# Side-chain swaps in a minibinder against an IrrE N-terminal-like domain-containing protein

The starting design is a 66-residue minibinder that lays two helices across its target, an IrrE N-terminal-like domain-containing protein.

Target sequence: MGIEELDYLKHYKPTETELRMSESLISHGVTKPAHLETEKIQIAYRVLVMEMDFPSASFGRLGIVLKKGITGERYKNDFYHEFAHWLGHSGNQLQMSKQQKLAQEMQAEQMSLYLRIPYHMLNLVDFSSEDCIIEIADIFGVPIELAKRRLKKIEDNVLCHYDKDADLIHANKII

Starting design: MTADERDRATLKRYARIYFRLRAETGALRDSGDDPEREERVYRAAMAVERKMEPITARLLRRKFAR

Here is the predicted structure of the unmutated complex.
Amino acid sequence: MGIEELDYLKHYKPTETELRMSESLISHGVTKPAHLETEKIQIAYRVLVMEMDFPSASFGRLGIVLKKGITGERYKNDFYHEFAHWLGHSGNQLQMSKQQKLAQEMQAEQMSLYLRIPYHMLNLVDFSSEDCIIEIADIFGVPIELAKRRLKKIEDNVLCHYDKDADLIHANKII
Amino acid sequence: MTADERDRATLKRYARIYFRLRAETGALRDSGDDPEREERVYRAAMAVERKMEPITARLLRRKFAR
């Protein structure tokens, strides 16, 4: 595991979901950004994808349906959203309440972010670069808006834990 | 038409039925007015899902086998 090779992230504490997504990807041989291409993921996880003339959906462990005619960025967004549902196939979708469905959608959005820009590949990013957002988008093949969202979470995480250490140092110096 | 093409066509036909039944199950659950019909529609959706399972397994086997 290459987590200890992330010196610039030494204060970073990945969430449980973040770690679970990276562990899943690693266990399926997804260790480089090129492996995140949708066709590569389908092969790695042995997930069936069908294109149909209705909205994108996941149907349990059987597979993923993507709406016909979706291409490019929209296709990749839909694929990863439904893939997140496929991975998290807990509970019976036929018996879910509206609140359970809403919670599952929120979780799928969070999972998709961590699957597309995963923790175990963050060492590929130069976080000191002024063009860090563009670099993330290029490396991971994601929209600028998703790169911004991921970076915000990373910065908040690092800053939170760094601020804790800095607060301790300031308290000691005042004495 | 290849076996893969036939299986995909069959699976698409079943998938349309399944999602219609899933939507109906949800609507019946939300209303709560007819629990016996909800149970029947739910079981119909499950039966269709079970019919799709071997087709999916066959498609996956062909895709990832030599």

Helix 1 covers a hydrophobic patch around the target's Met50, Met52, Phe54 and Phe59. Helix 2 runs from the target's Leu94 loop past Leu62 and Leu48 to Ile43 and Arg46. All structures are computational predictions, and outcomes come from scoring their interfaces rather than from measurement. Each mutant is compared with the baseline, the leading design at that point.

## 1. D30Q, M46F, F64Y

The binder's Asp30 and Met46 graze target Lys98 and Leu94 respectively, while its Phe64 rests on target Ile43 and Arg46. Predicted affinity is essentially unchanged, so the baseline stays. Gln30 meets target Lys98 and Tyr64 hydrogen-bonds to the target's Gln42 backbone, but Phe46 finds no lasting partner and binder Arg22 loses its bond to target Gln93. Gains and losses may cancel.

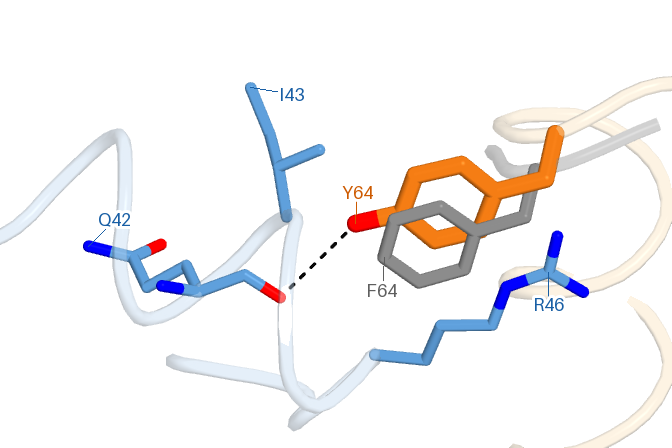
F64Y, with the old side chain gray, the new one orange, and target Gln42, Ile43 and Arg46 blue. Dashes in these pictures mark polar contacts in a single prediction; the text follows the consensus of the predictions, so the two can differ.

## 2. E38A

Glu38, on binder helix 2, has no persistent partner on the target. The mutant ties with the baseline and is dropped. Ala38 is equally detached, which probably explains the tie.

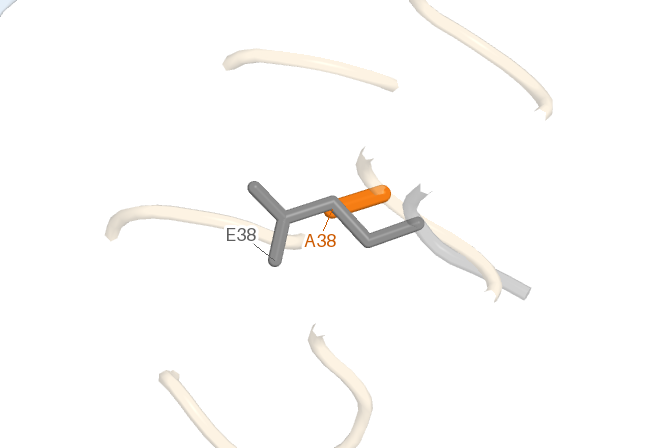
E38A, with no target residue near enough to draw.

## 3. F64Y

Phe64, which ends binder helix 2 against target Ile43 and Arg46, is now swapped alone. Predicted affinity rises, and this mutant becomes the baseline. Tyr64 keeps the ring's packing and adds a hydrogen bond to the target's Gln42 backbone, the likely source of the gain. The companion swaps in mutant 1 apparently offset this benefit.

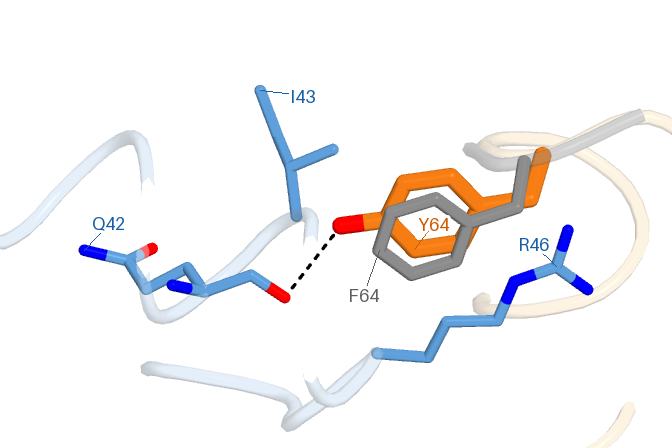
F64Y beside target Gln42, Ile43 and Arg46.

## 4. K12L

Lys12, on binder helix 1, lies against target Met52. The mutant is inferior by the score and is discarded. Leu12 retains that contact, while binder Tyr18 and Phe19 lose target Phe59 and Ser58 respectively. The branched side chain may disturb how the helix sits.

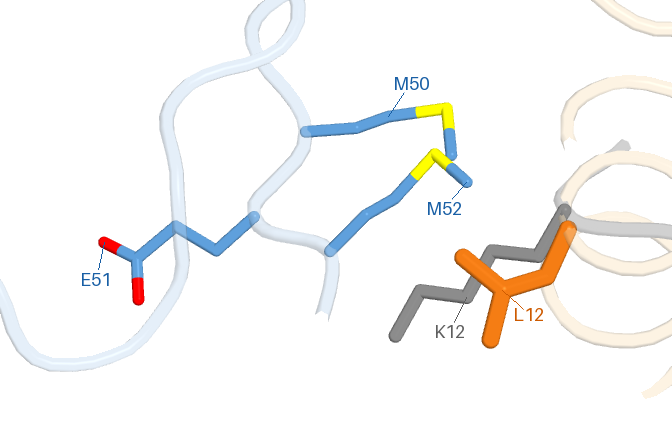
K12L beside target Met50, Glu51 and Met52.

## 5. R29P, K63E, Y64K

Binder Arg29 hydrogen-bonds to the target backbone at Leu94 and Gln95, binder Lys63 skims target Gln42, and Tyr64 holds the target's Gln42, Ile43 and Arg46. Predicted affinity falls sharply. Pro29 disengages, Glu63 only brushes target Arg46, and Lys64 retains that residue alone. Lost hydrogen bonds and a proline within a helix could both contribute.

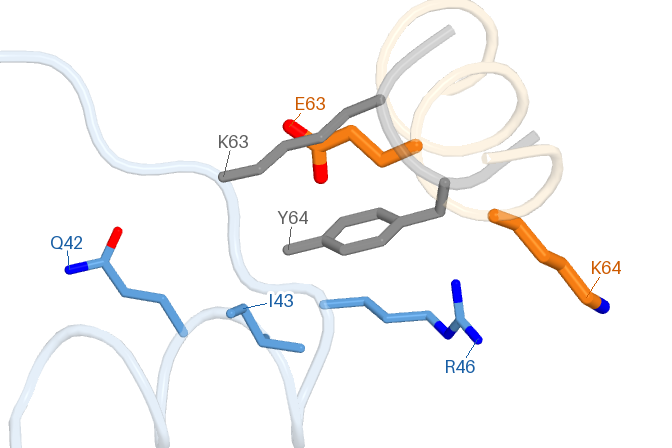
Y64K and K63E near target Gln42, Ile43 and Arg46.

## 6. R22K

Binder Arg22 hydrogen-bonds to the target's Ser58 backbone and Gln93, and leans on its Leu94. The score hardly moves, and the baseline stands. Lys22 keeps only the packing, but binder Thr25 and Glu38 reach target Leu94 and Gln95, perhaps compensating.

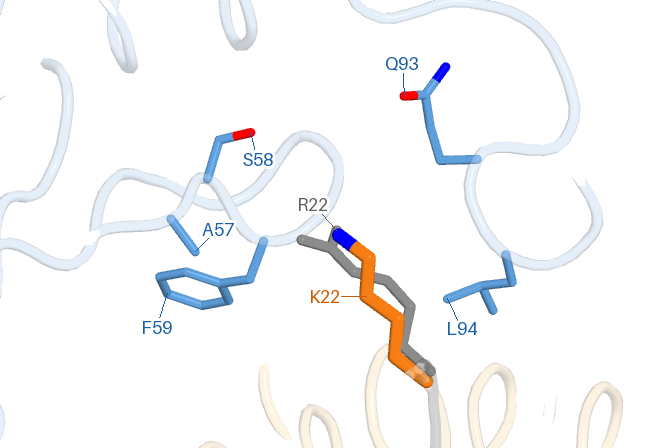
R22K among target Ser58, Gln93 and Leu94.

## 7. R29Q

Arg29, late in binder helix 1, bonds to the backbone of target Leu94 and Gln95. Predicted affinity holds level, and the swap is not kept. Gln29 preserves the bond to Leu94, suggesting that a neutral hydrogen-bond donor suffices here.

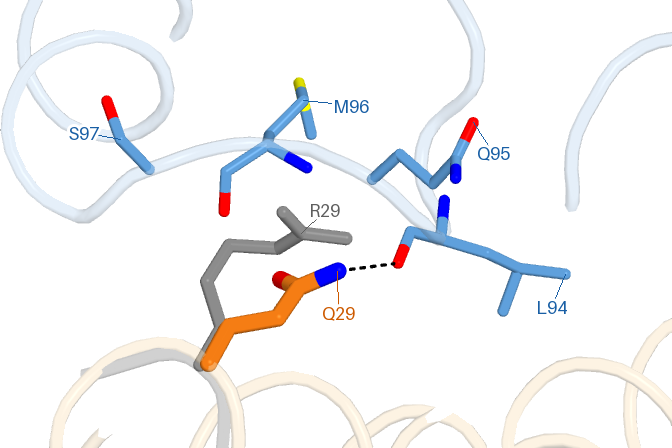
R29Q along target Leu94, Gln95, Met96 and Ser97.

## 8. A15G, F19L, Y64Q

Binder Ala15 touches target Met52, Phe19 nestles among target Phe54, Ala57, Ser58, Phe59 and Val65, and Tyr64 sits by target Gln42 and Ile43. This mutant is far inferior by the score. Gly15 nearly loses contact, Leu19 gives up target Ala57 and Ser58, and Gln64 engages only target Arg46. Reduced hydrophobic coverage is a plausible cause, and glycine may also loosen the helix.

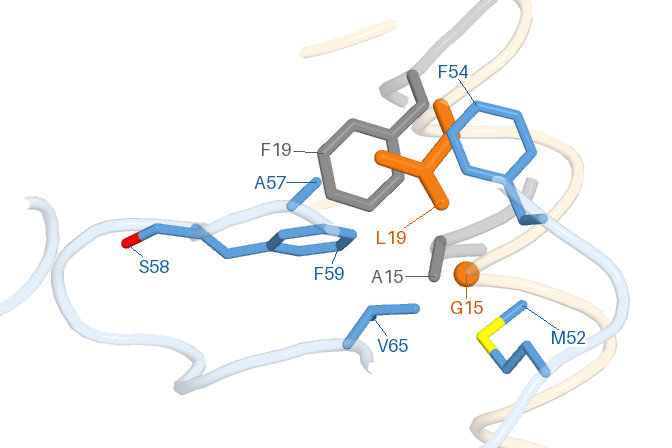
F19L and A15G facing target Met52, Phe54, Phe59 and Val65.

## 9. A15Y, G26S, M46R

Binder Ala15 contacts target Met52, while Gly26 and Met46 only skim target Lys101 and Leu94. Predicted affinity rises steeply, and all three swaps enter the baseline. Tyr15 spreads over target Met50, Met52, Phe59, Leu62 and Val65 and hydrogen-bonds to the Leu62 backbone. Ser26 bonds to target Lys101, and binder Arg46 lies along target Leu94. Filling the hydrophobic patch probably helps, although no swap is tested alone.

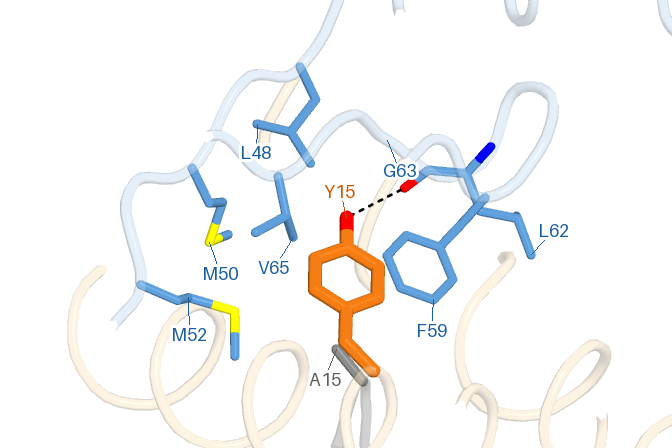
A15Y amid target Met50, Met52, Phe59, Leu62 and Val65.

## 10. R22M, S26Q, M52L

Binder Arg22 and Ser26 hydrogen-bond to the target's Ser58 backbone and Lys101 respectively, and binder Met52 touches target Leu62. Predicted affinity falls a long way. Met22 and Gln26 both rest on target Leu94 without those bonds, while Leu52 stays on target Leu62. Mutant 6 tolerates losing the Ser58 bond, so the combined polar losses or crowding at Leu94 may be responsible.

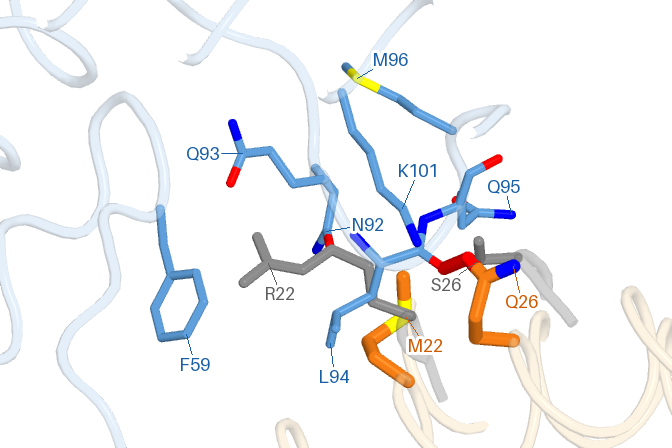
R22M and S26Q near target Phe59, Leu94 and Lys101.

## 11. F19Y, T56V, A65G

Binder Phe19 contacts target Phe54 and Phe59, and Thr56 touches target Leu48 and Leu62, bonding to the latter's backbone. Ala65, in the binder's tail, is free. The mutant is superior by the score and becomes the baseline. Tyr19 adds target Pro55, Val56 keeps both leucines without the bond, and Gly65 grazes target Arg46. Valine may suit its nonpolar neighbours better, but the contributions cannot be separated.

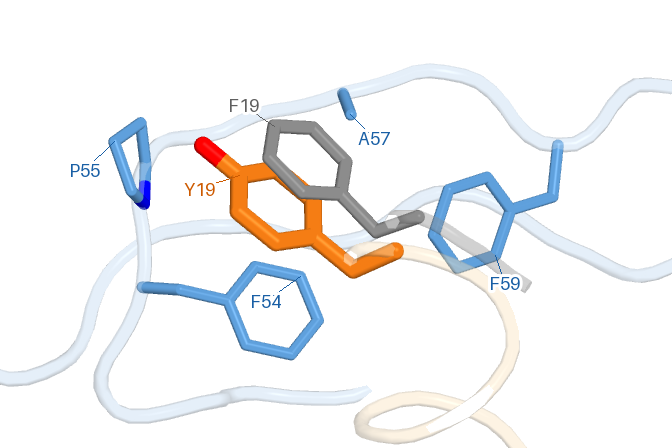
F19Y against target Phe54, Pro55, Ala57 and Phe59.

## 12. R8E, Y42Q, M52L

Binder Arg8 and Met52 touch target Met50 and Leu62 respectively, while binder Tyr42 bonds to target Asn92 and covers Leu94 and Gln95. Predicted affinity stays about even, leaving the baseline in place. Glu8 and Leu52 inherit the old contacts. Binder Gln42 bonds to the target's Leu94 backbone, possibly making up for the lost ring.

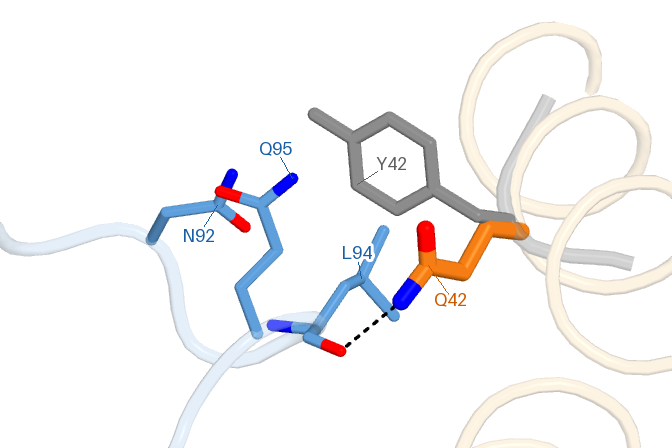
Y42Q beside target Asn92, Leu94 and Gln95.

## 13. R16N

Binder Arg16 forms a salt bridge with target Asp53 and lies across target Met52 and Phe54. The mutant is equivalent by the score and is not adopted. Asn16 loses the bridge and scarcely reaches the other two, so these contacts seem to add little.

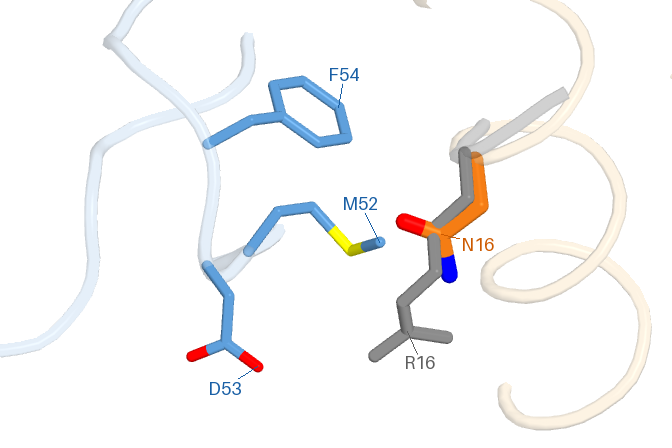
R16N opposite target Met52, Asp53 and Phe54.

## 14. R66H

The binder's terminal Arg66 brushes target Arg46. Predicted affinity shows no real change, and arginine stays. His66 settles against that residue, but a contact from a presumably mobile tail may count for little.

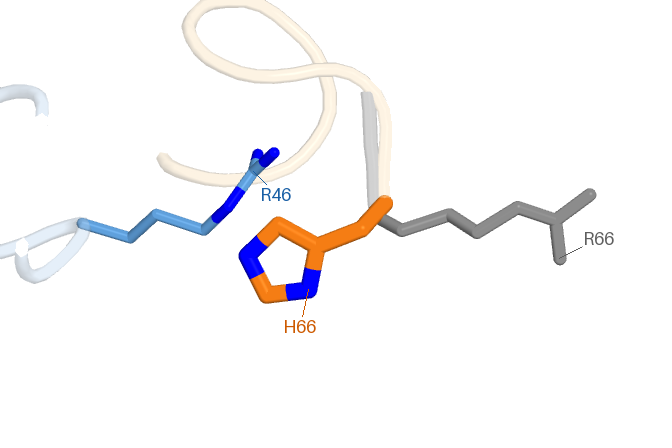
R66H next to target Arg46.

## 15. Y15L, Y19F, S26G

Binder Tyr15 covers the hydrophobic patch and bonds to the target's Leu62 backbone, Tyr19 touches target Phe54, Pro55 and Phe59, and Ser26 bonds to target Lys101. The result is a tie, and the baseline holds. Both hydrogen bonds vanish, yet Leu15 still covers target Met50, Met52, Phe59 and Val65, and Phe19 trades target Pro55 for Ala57. This suggests that hydrophobic bulk at position 15 matters more than either bond.

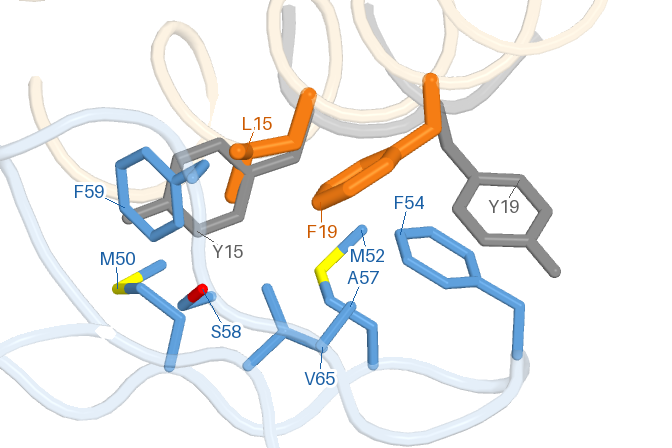
Y15L and Y19F over target Met50, Met52, Phe54, Phe59 and Val65.

## 16. R16L, L59P, Y64L

Binder Arg16 pairs with target Asp53, Leu59 rests on target Leu48, and Tyr64 engages target Gln42, Ile43 and Arg46. By the score, the mutant is greatly inferior. Leu16 forfeits the salt bridge, Pro59 loses contact, and Leu64 keeps only packing against target Arg46. Since mutant 13 tolerates losing the bridge, the helical proline and missing tyrosine are likelier causes.

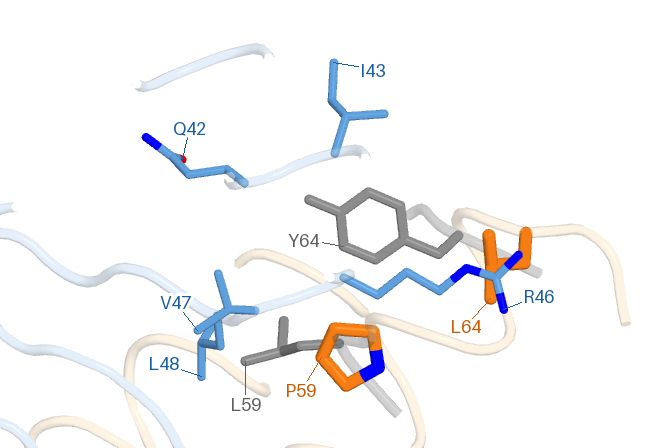
Y64L and L59P near target Gln42, Ile43, Arg46 and Leu48.

## 17. R66A

Binder Arg66 has only glancing contact with target Arg46. Predicted affinity is steady, and the swap is left out. Ala66 makes no lasting contact, again suggesting that this side chain is dispensable.

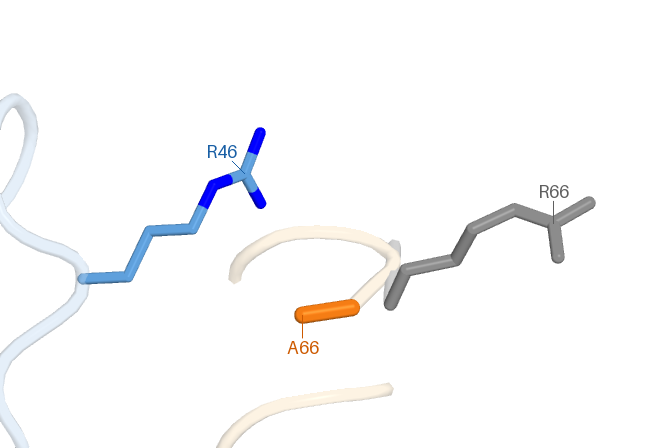
R66A near target Arg46.

## 18. L11F, Y18E, Y64R

Binder Leu11 and Tyr18 touch target Met50 and Phe59 respectively, and Tyr64 spans target Gln42, Ile43 and Arg46. Predicted affinity falls heavily. Phe11 reaches target Leu48, Met50 and Phe59, but the binder shifts and its Tyr15 loses target Met50 and the Leu62 bond. Glu18 sets a charge against target Phe59, and Arg64 faces the like charge of target Arg46. Crowding and poorly placed charges may both contribute.

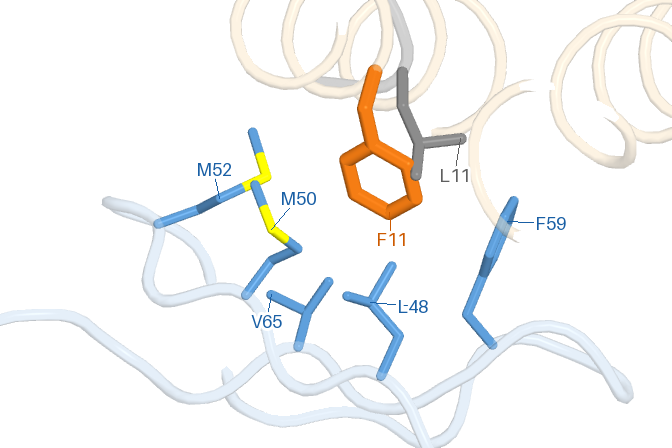
L11F among target Leu48, Met50, Met52, Phe59 and Val65.

## The resulting design and what the target favors

The best design is mutant 11, which carries A15Y, F19Y, G26S, M46R, T56V, F64Y and A65G. Its predicted affinity is far above that of the start.

Final design: MTADERDRATLKRYYRIYYRLRAETSALRDSGDDPEREERVYRAARAVERKMEPIVARLLRRKYGR

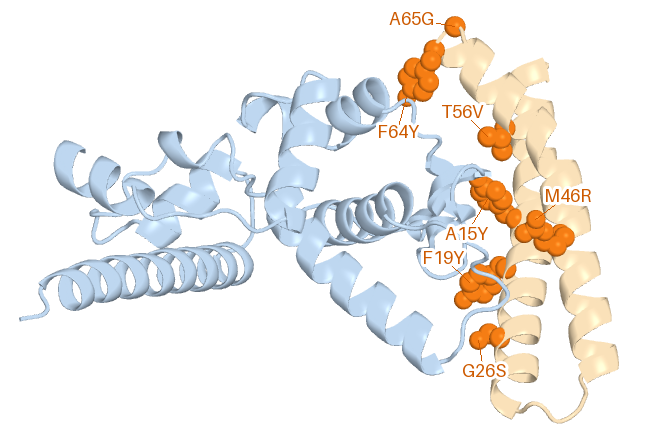
The final complex, with the target pale blue, the binder pale orange, and side chains that differ from the start as orange spheres.

The predictions favor tyrosine at binder position 64, where it covers target Ile43 and Arg46 and bonds to the Gln42 backbone. This is the only gain traced to a single swap. On helix 1, they favor a large hydrophobic residue at 15, tyrosine or leucine, and an aromatic ring at 19, together covering the target's methionines and phenylalanines. Lysine is preferred to leucine at 12, arginine or lysine serves at 22, and arginine or glutamine at 29. The best design also sets nonpolar residues at 52, 56, 59 and 60 against target Leu48 and Leu62, while binder positions 16, 38 and 66 appear tolerant.

The large predicted losses all come from combined swaps, so their lessons are less certain. They argue against proline in either helix, charged residues at binder positions 18 and 64, shrinking 15 and 19 together, and removing the hydrogen bonds at 22 and 26 at once.